The target is a DUF2787 domain-containing protein from the Vibrio harveyi group. Its site is a stretch of beta strands and neighboring loops, mixing aromatic, aliphatic and charged side chains.

Target sequence: MSTLNVTSLPLPVSTPFLQLLNQHCQTPLALKATRQRLTLRFRHKSYSVESGGCHSVDIGLTITDKANVTIIYITDFAYVGKHYPASKCYIDFDFRHQLYFTVDTGWQRIQPSEVERLYRMWETRFIEHVQKERYDGIELIV

The binder is a 72-residue minibinder that meets the site with its second and third helices.

Starting sequence: HELSEAQKRALHKAQMKELRRLGRKHLASGDAMDFRRFRRFAANAAFEIDSPAFKREVEEYFEKVMEIMLAQ

Here is the predicted structure of the unmutated complex.
Amino acid sequence: MSTLNVTSLPLPVSTPFLQLLNQHCQTPLALKATRQRLTLRFRHKSYSVESGGCHSVDIGLTITDKANVTIIYITDFAYVGKHYPASKCYIDFDFRHQLYFTVDTGWQRIQPSEVERLYRMWETRFIEHVQKERYDGIELIV
Amino acid sequence: HELSEAQKRALHKAQMKELRRLGRKHLASGDAMDFRRFRRFAANAAFEIDSPAFKREVEEYFEKVMEIMLAQ
Repeated sequence: MSTLNVTSLPLPVSTPFLQLLNQHCQTPLALKATRQRLTLRFRHKSYSVESGGCHSVDIGLTITDKANVTIIYITDFAYVGKHYPASKCYIDFDFRHQLYFTVDTGWQRIQPSEVERLYRMWETRFIEHVQKERYDGIELIV
Repeated sequence: HELSEAQKRALHKAQMKELRRLGRKHLASGDAMDFRRFRRFAANAAFEIDSPAFKREVEEYFEKVMEIMLAQ
């Protein structure tokens, strides 16, 4: 299994998270020799206001070669508002521009000491969902 | 697919026009989904054109929008 080279990570991305990226970046599309921009999307297709479920997650990636993958952003989507159920940005970690978003704070600059707990809590939950196979739609999108 | 220098300049101009439109839309709405659309367009345009000068122009505009956004 190839080890990902991840440059400039302002947040404490875990080893399980990096292993997940390694697994999904081994697809034929991701093995091209040229630079690529990809979104790795995790969906729980029955997620709804009525039934609940797992928030969808988009992970933005740049692949410069087979071993060099850079995380650009992570977005977590949720339904907000009971009577107008459009899935919206609930949490966003922008690695490239060192920003984060929550519905409570709006956009803020990442200060690692201030956002680290939020990121670790979010990531732990996400990895648990992956390990329990809660997502039934996982795809790489150009 | 090779483009002439005139075609490259026209593409750069069109991409910057759309980038500015998306940036203004985000700043007007304050909607995080509009920011994500703006960010995605900026990244795609900079990646696809692969010109150092164009990438700098895109990033400079992106940073301007970001600073205005953070000041709000």

All structures and outcomes here reflect a prediction model's reading of the interface, not laboratory measurements. Each trial mutates the binder and is compared with the current lead, initially the starting design.

## Trial 1: positions 35 and 66

With F to Y at position 35 and M to H at position 66, the design is far less likely to bind, by the model. F35 originally rests on target W107, and M66 on target H97 and L99. Added polarity may spoil these contacts, but the variant cannot be placed reliably.

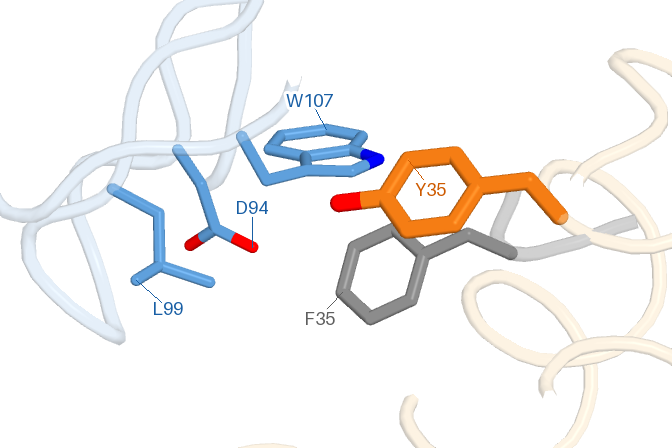
F to Y at position 35, overlaid on the earlier pose, with the old side chain gray, the new one orange, and target D94, L99 and W107 blue. Only one of the repeated predictions is pictured each time, with dashes for its possible hydrogen bonds; the text goes by what most predictions agree on, which may be fewer bonds.

## Trial 2: position 39

R to V at position 39 sharply decreases predicted affinity. This helix 2 arginine lies against target Y73 and forms salt bridges with target D92 and D94. Valine only grazes target H97, and probably lacks both the reach and the charge needed here.

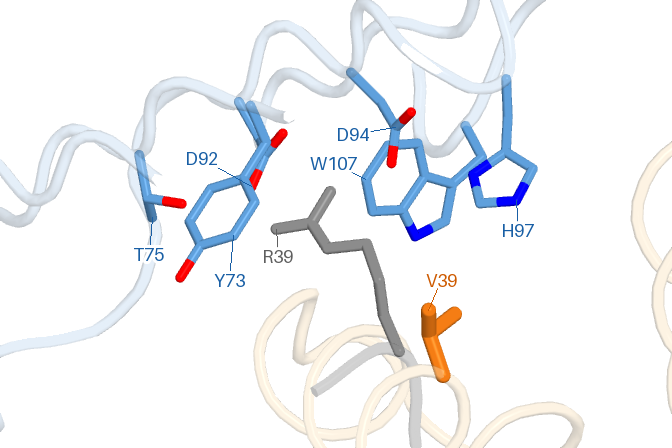
R to V at position 39, with target Y73, D92, D94 and H97.

## Trial 3: positions 43 and 62

A to I at position 43 with F to I at position 62 is predicted to be harmless. I43 gains packing against target I72 and Y73, while I62 still touches target H97. The added contact brings no net benefit, so the current lead stays.

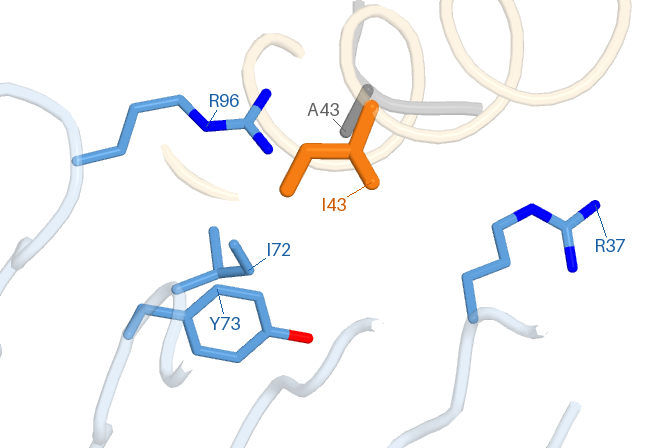
A to I at position 43, with target I72 and Y73.

## Trial 4: position 39

R to K at position 39 scores below the current lead. Lysine keeps the salt bridge to target D94 but loses target D92 and Y73. Charge alone seems insufficient: arginine's broad, flat tip is better shaped to engage two acids and a ring.

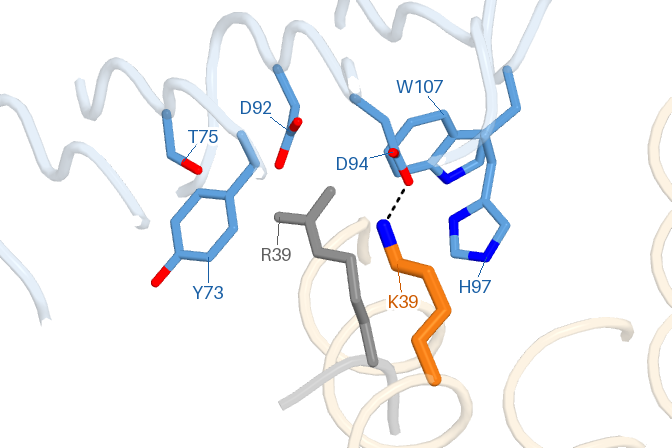
R to K at position 39, with target Y73, D92 and D94.

## Trial 5: positions 32 and 47

After A to I at position 32 and F to W at position 47, predicted affinity is much lower. Both positions keep their partners, and W47 adds target T62. However, binder M33 and R36 lose target C89, suggesting that extra bulk props helix 2 away from the surface.

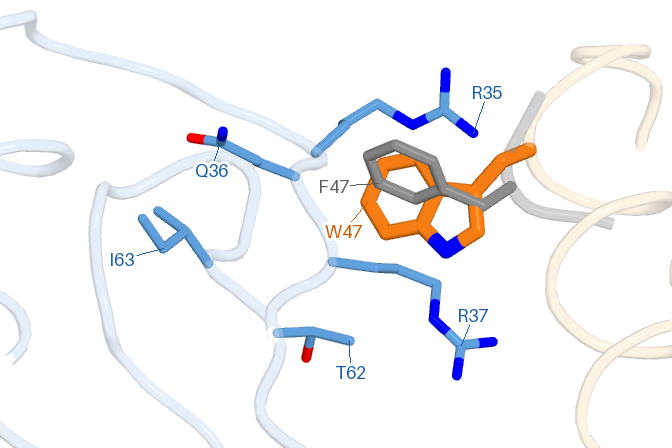
F to W at position 47, with target R35, Q36, R37 and T62.

## Trial 6: positions 35 and 36

F to V at position 35 plus R to P at position 36 is predicted to be very harmful. In the current lead, these residues reach target W107, F77 and C89, among others. The variant has no dependable pose, plausibly because proline disrupts helix 2, though the smaller valine may contribute.

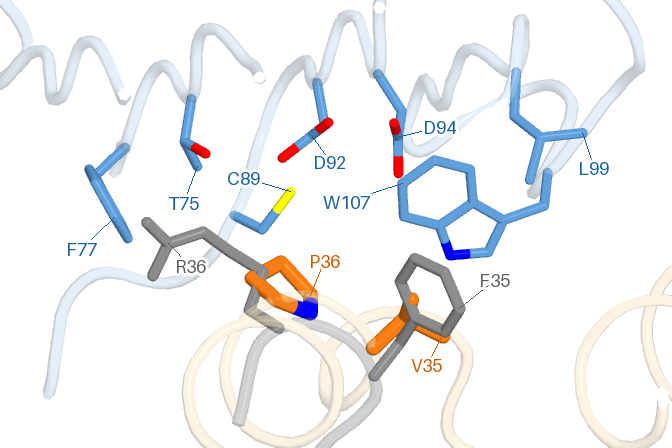
R to P at position 36 and F to V at position 35, with target F77, C89 and W107.

## Trial 7: positions 55 and 62

Combining K to R at position 55 with F to I at position 62 decreases predicted affinity. K55's close approach to the like-charged target R35 disappears, and I62 retains target H97, so the contacts do not explain the drop.

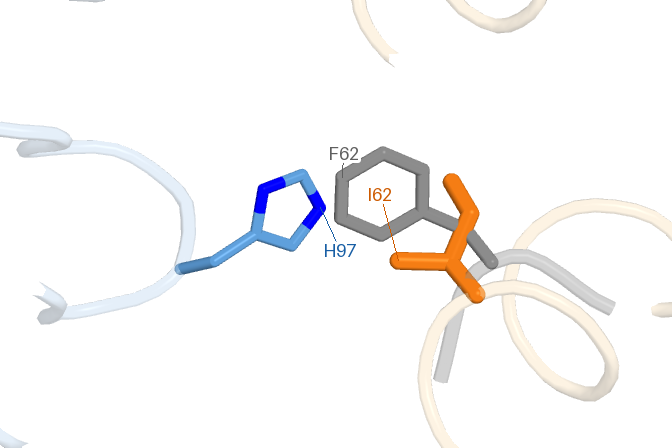
F to I at position 62, with target H97.

## Trial 8: positions 62 and 66

A variant with F to N at position 62 and M to F at position 66 scores far below the current lead. The original helix 3 pair covers target H97 and L99. Lost hydrophobic surface or crowding could be responsible, but the modelled complex is too uncertain to tell.

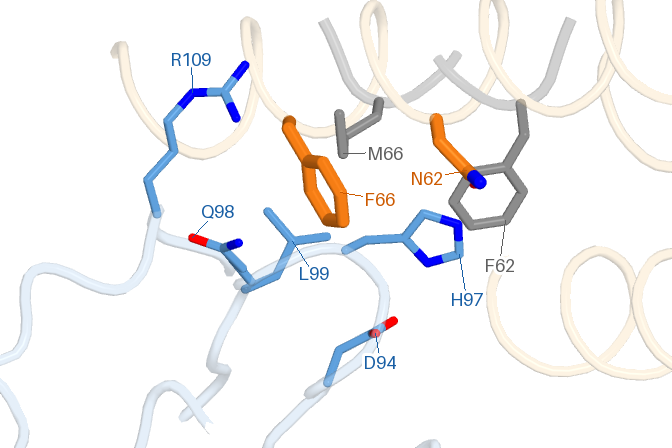
M to F at position 66 and F to N at position 62, overlaid on the earlier pose, with target H97 and L99.

## Trial 9: position 69

M to Q at position 69 makes binding much less likely, by the model. Methionine leans on target W107, whereas glutamine leaves no convincing docked arrangement. The two are similar in length, so the ring probably needs a nonpolar partner.

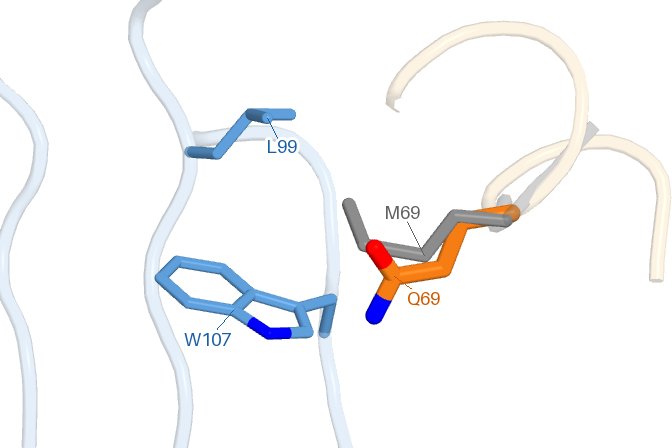
M to Q at position 69, with target L99 and W107.

## Trial 10: positions 47 and 70

With F to E at position 47 and L to E at position 70, predicted affinity decreases steeply. F47 originally lies across target R35, Q36 and R37, and L70 against target L99, W107, Q108 and R109. The variant's placement is uncertain. Despite the nearby arginines, negative charge appears a poor substitute for packing.

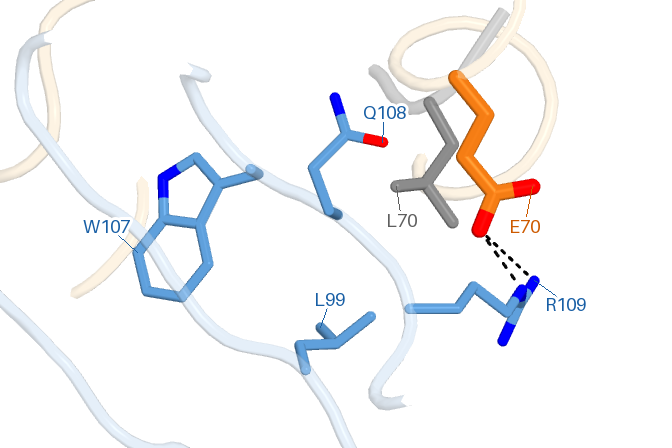
L to E at position 70, with target L99, W107, Q108 and R109.

## Trial 11: position 36

R to L at position 36 increases predicted affinity, and this variant becomes the current lead. Arginine forms salt bridges with target D58 and D92 and a hydrogen bond to target T75. Leucine gives these up, keeps target F77 and C89, and adds target W107. A compact hydrophobe likely suits this patch, avoiding the cost of stripping water from a charge.

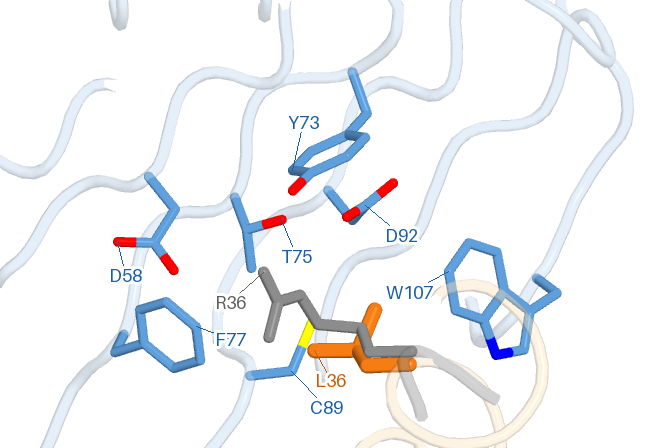
R to L at position 36, with target D58, F77, C89, D92 and W107.

## Trial 12: positions 39 and 59

Together, R to W at position 39 and E to R at position 59 are predicted to be strongly harmful. No trustworthy pose emerges. Tryptophan cannot replace R39's salt bridges to target D92 and D94, and E59 only brushes target H97 in the current lead, so position 39 is the likelier cause.

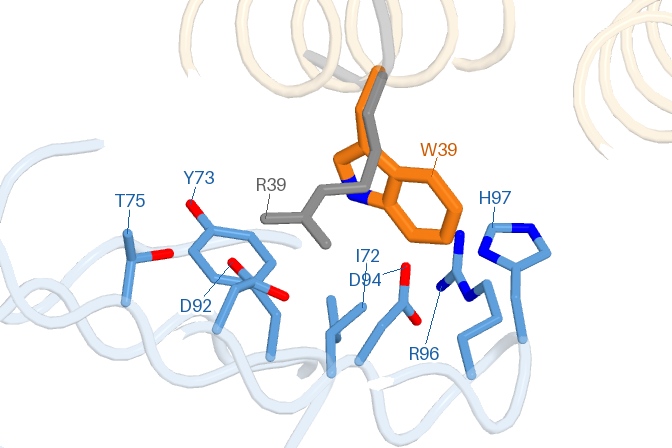
R to W at position 39, overlaid on the earlier pose, with target Y73, D92 and D94.

## Trial 13: positions 36 and 47

For L to F at position 36 with F to S at position 47, predicted affinity is lower. F36 trades target C89 and W107 for target Y73 and T75, while serine gives up most of the contact with target R35, Q36 and R37. Either mutation could account for the decline.

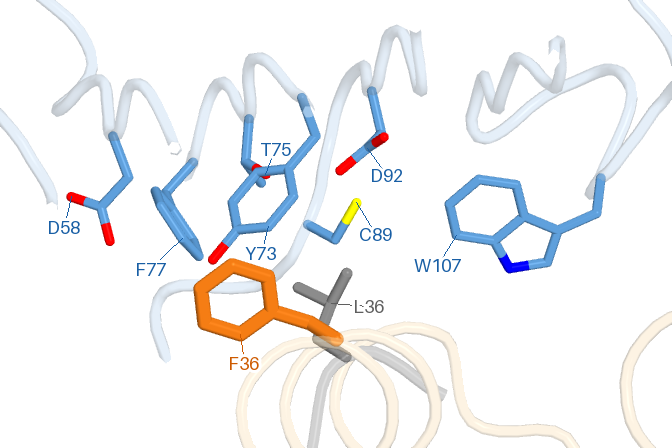
L to F at position 36, with target Y73, T75, F77, C89 and W107.

## Trial 14: position 32

A to L at position 32 scores far below the current lead. Leucine keeps target C89 and F101 and reaches target W107, but binder L36 loses that ring, and binder M33 loses target F77 and C89. As in trial 5, a larger residue here seems to displace its neighbors.

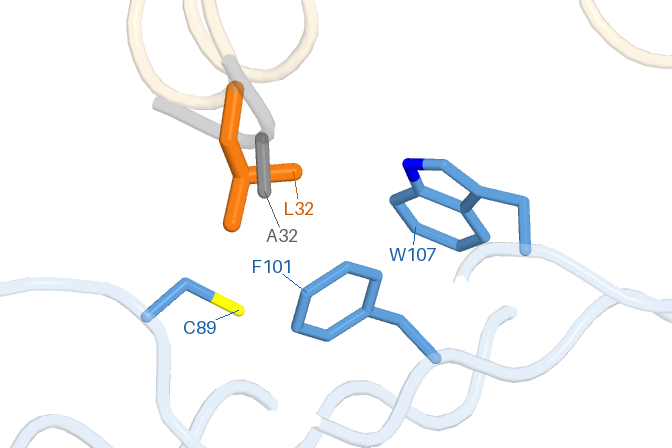
A to L at position 32, with target C89, F101 and W107.

## Trial 15: positions 49 and 66

I to S at position 49 with M to V at position 66 is predicted to be helpful, and both join the current lead. Loop position 49 has no lasting target contact either way, and V66 keeps target L99. New salt bridges link binder D31 to target K88 and binder E63 to target R109. The binder may settle differently, but neither mutation can be credited alone.

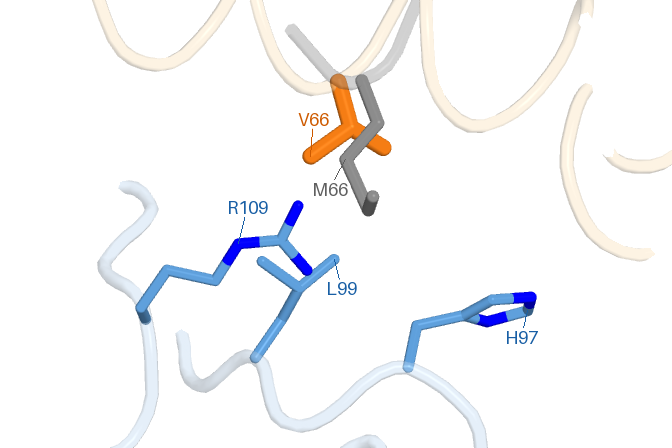
M to V at position 66, with target H97, L99 and R109.

## Trial 16: positions 44 and 56

N to D at position 44 and R to K at position 56 leave predicted affinity essentially unchanged, and neither is kept. Position 44's hydrogen bond to target R37 becomes a salt bridge, perhaps offset by binder R40 approaching that same positive charge. Position 56 makes no consistent target contact.

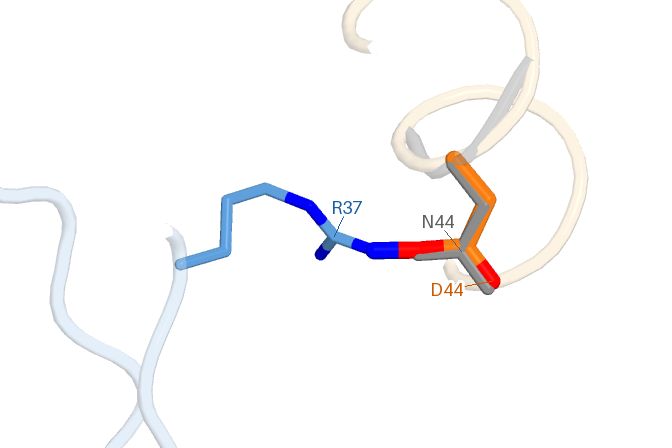
N to D at position 44, with target R37.

## Trial 17: positions 63 and 69

With E to D at position 63 and M to F at position 69, the design is less likely to bind, by the model. The shorter aspartate loses the salt bridge to target R109, while F69 still meets target W107. The lost bridge is a plausible cause, though the rigid ring may also fit less well.

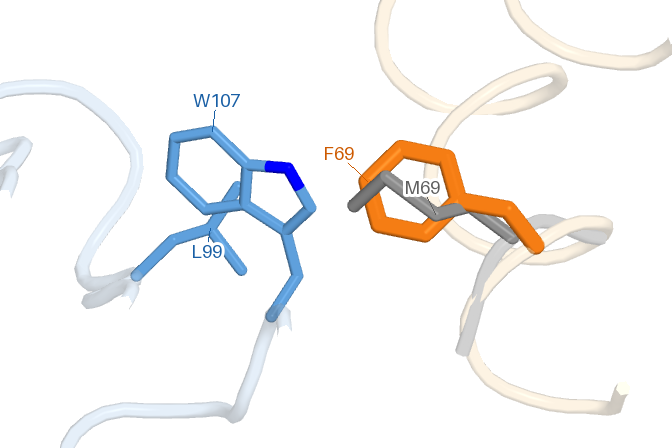
M to F at position 69, with target L99 and W107.

## Trial 18: position 31

D to P at position 31 is predicted to be harmful. The loop aspartate pairs with target K88, whereas proline finds no stable partner. Losing that pair probably matters, and proline may also constrain the loop.

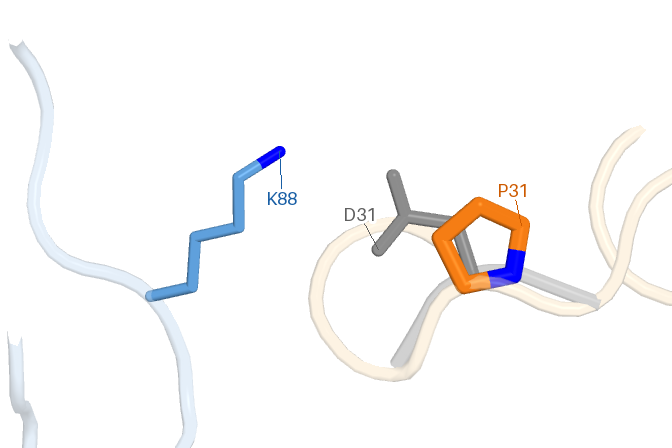
D to P at position 31, with target K88.

## The overall best and what the target favors

The best design comes from trial 15 and scores far above the start. It carries R to L at position 36, I to S at position 49 and M to V at position 66.

Final sequence: HELSEAQKRALHKAQMKELRRLGRKHLASGDAMDFLRFRRFAANAAFESDSPAFKREVEEYFEKVVEIMLAQ

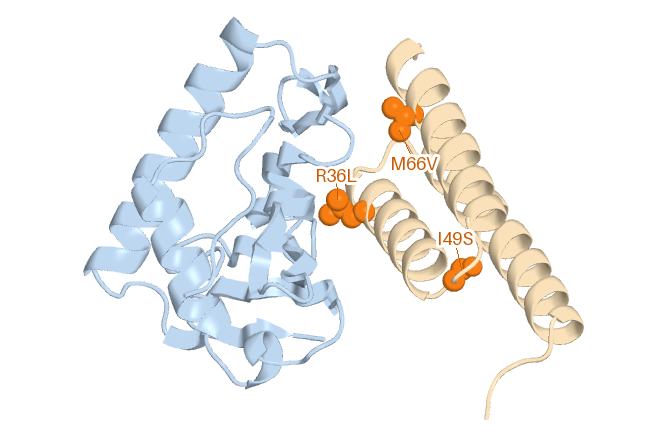
The final complex, with the target pale blue, the binder pale orange and side chains that differ from the start as orange spheres.

The predictions favor a hydrophobic center: binder M33 and L36 on target F77 and C89, with binder F35, V66, M69 and L70 covering the patch formed by target L99 and W107. Alanine is preferred at binder position 32, apparently because it lets its neighbors sit close.

Around that center, they favor charges with enough reach: binder R39 for target D92 and D94, binder D31 for target K88, and binder E63 and E67 for target R109. Binder F47 adds aromatic packing across target R35, Q36 and R37.

By the model, the things to avoid are extra bulk at position 32, replacing R39, polar residues against target W107, and proline in or just before helix 2.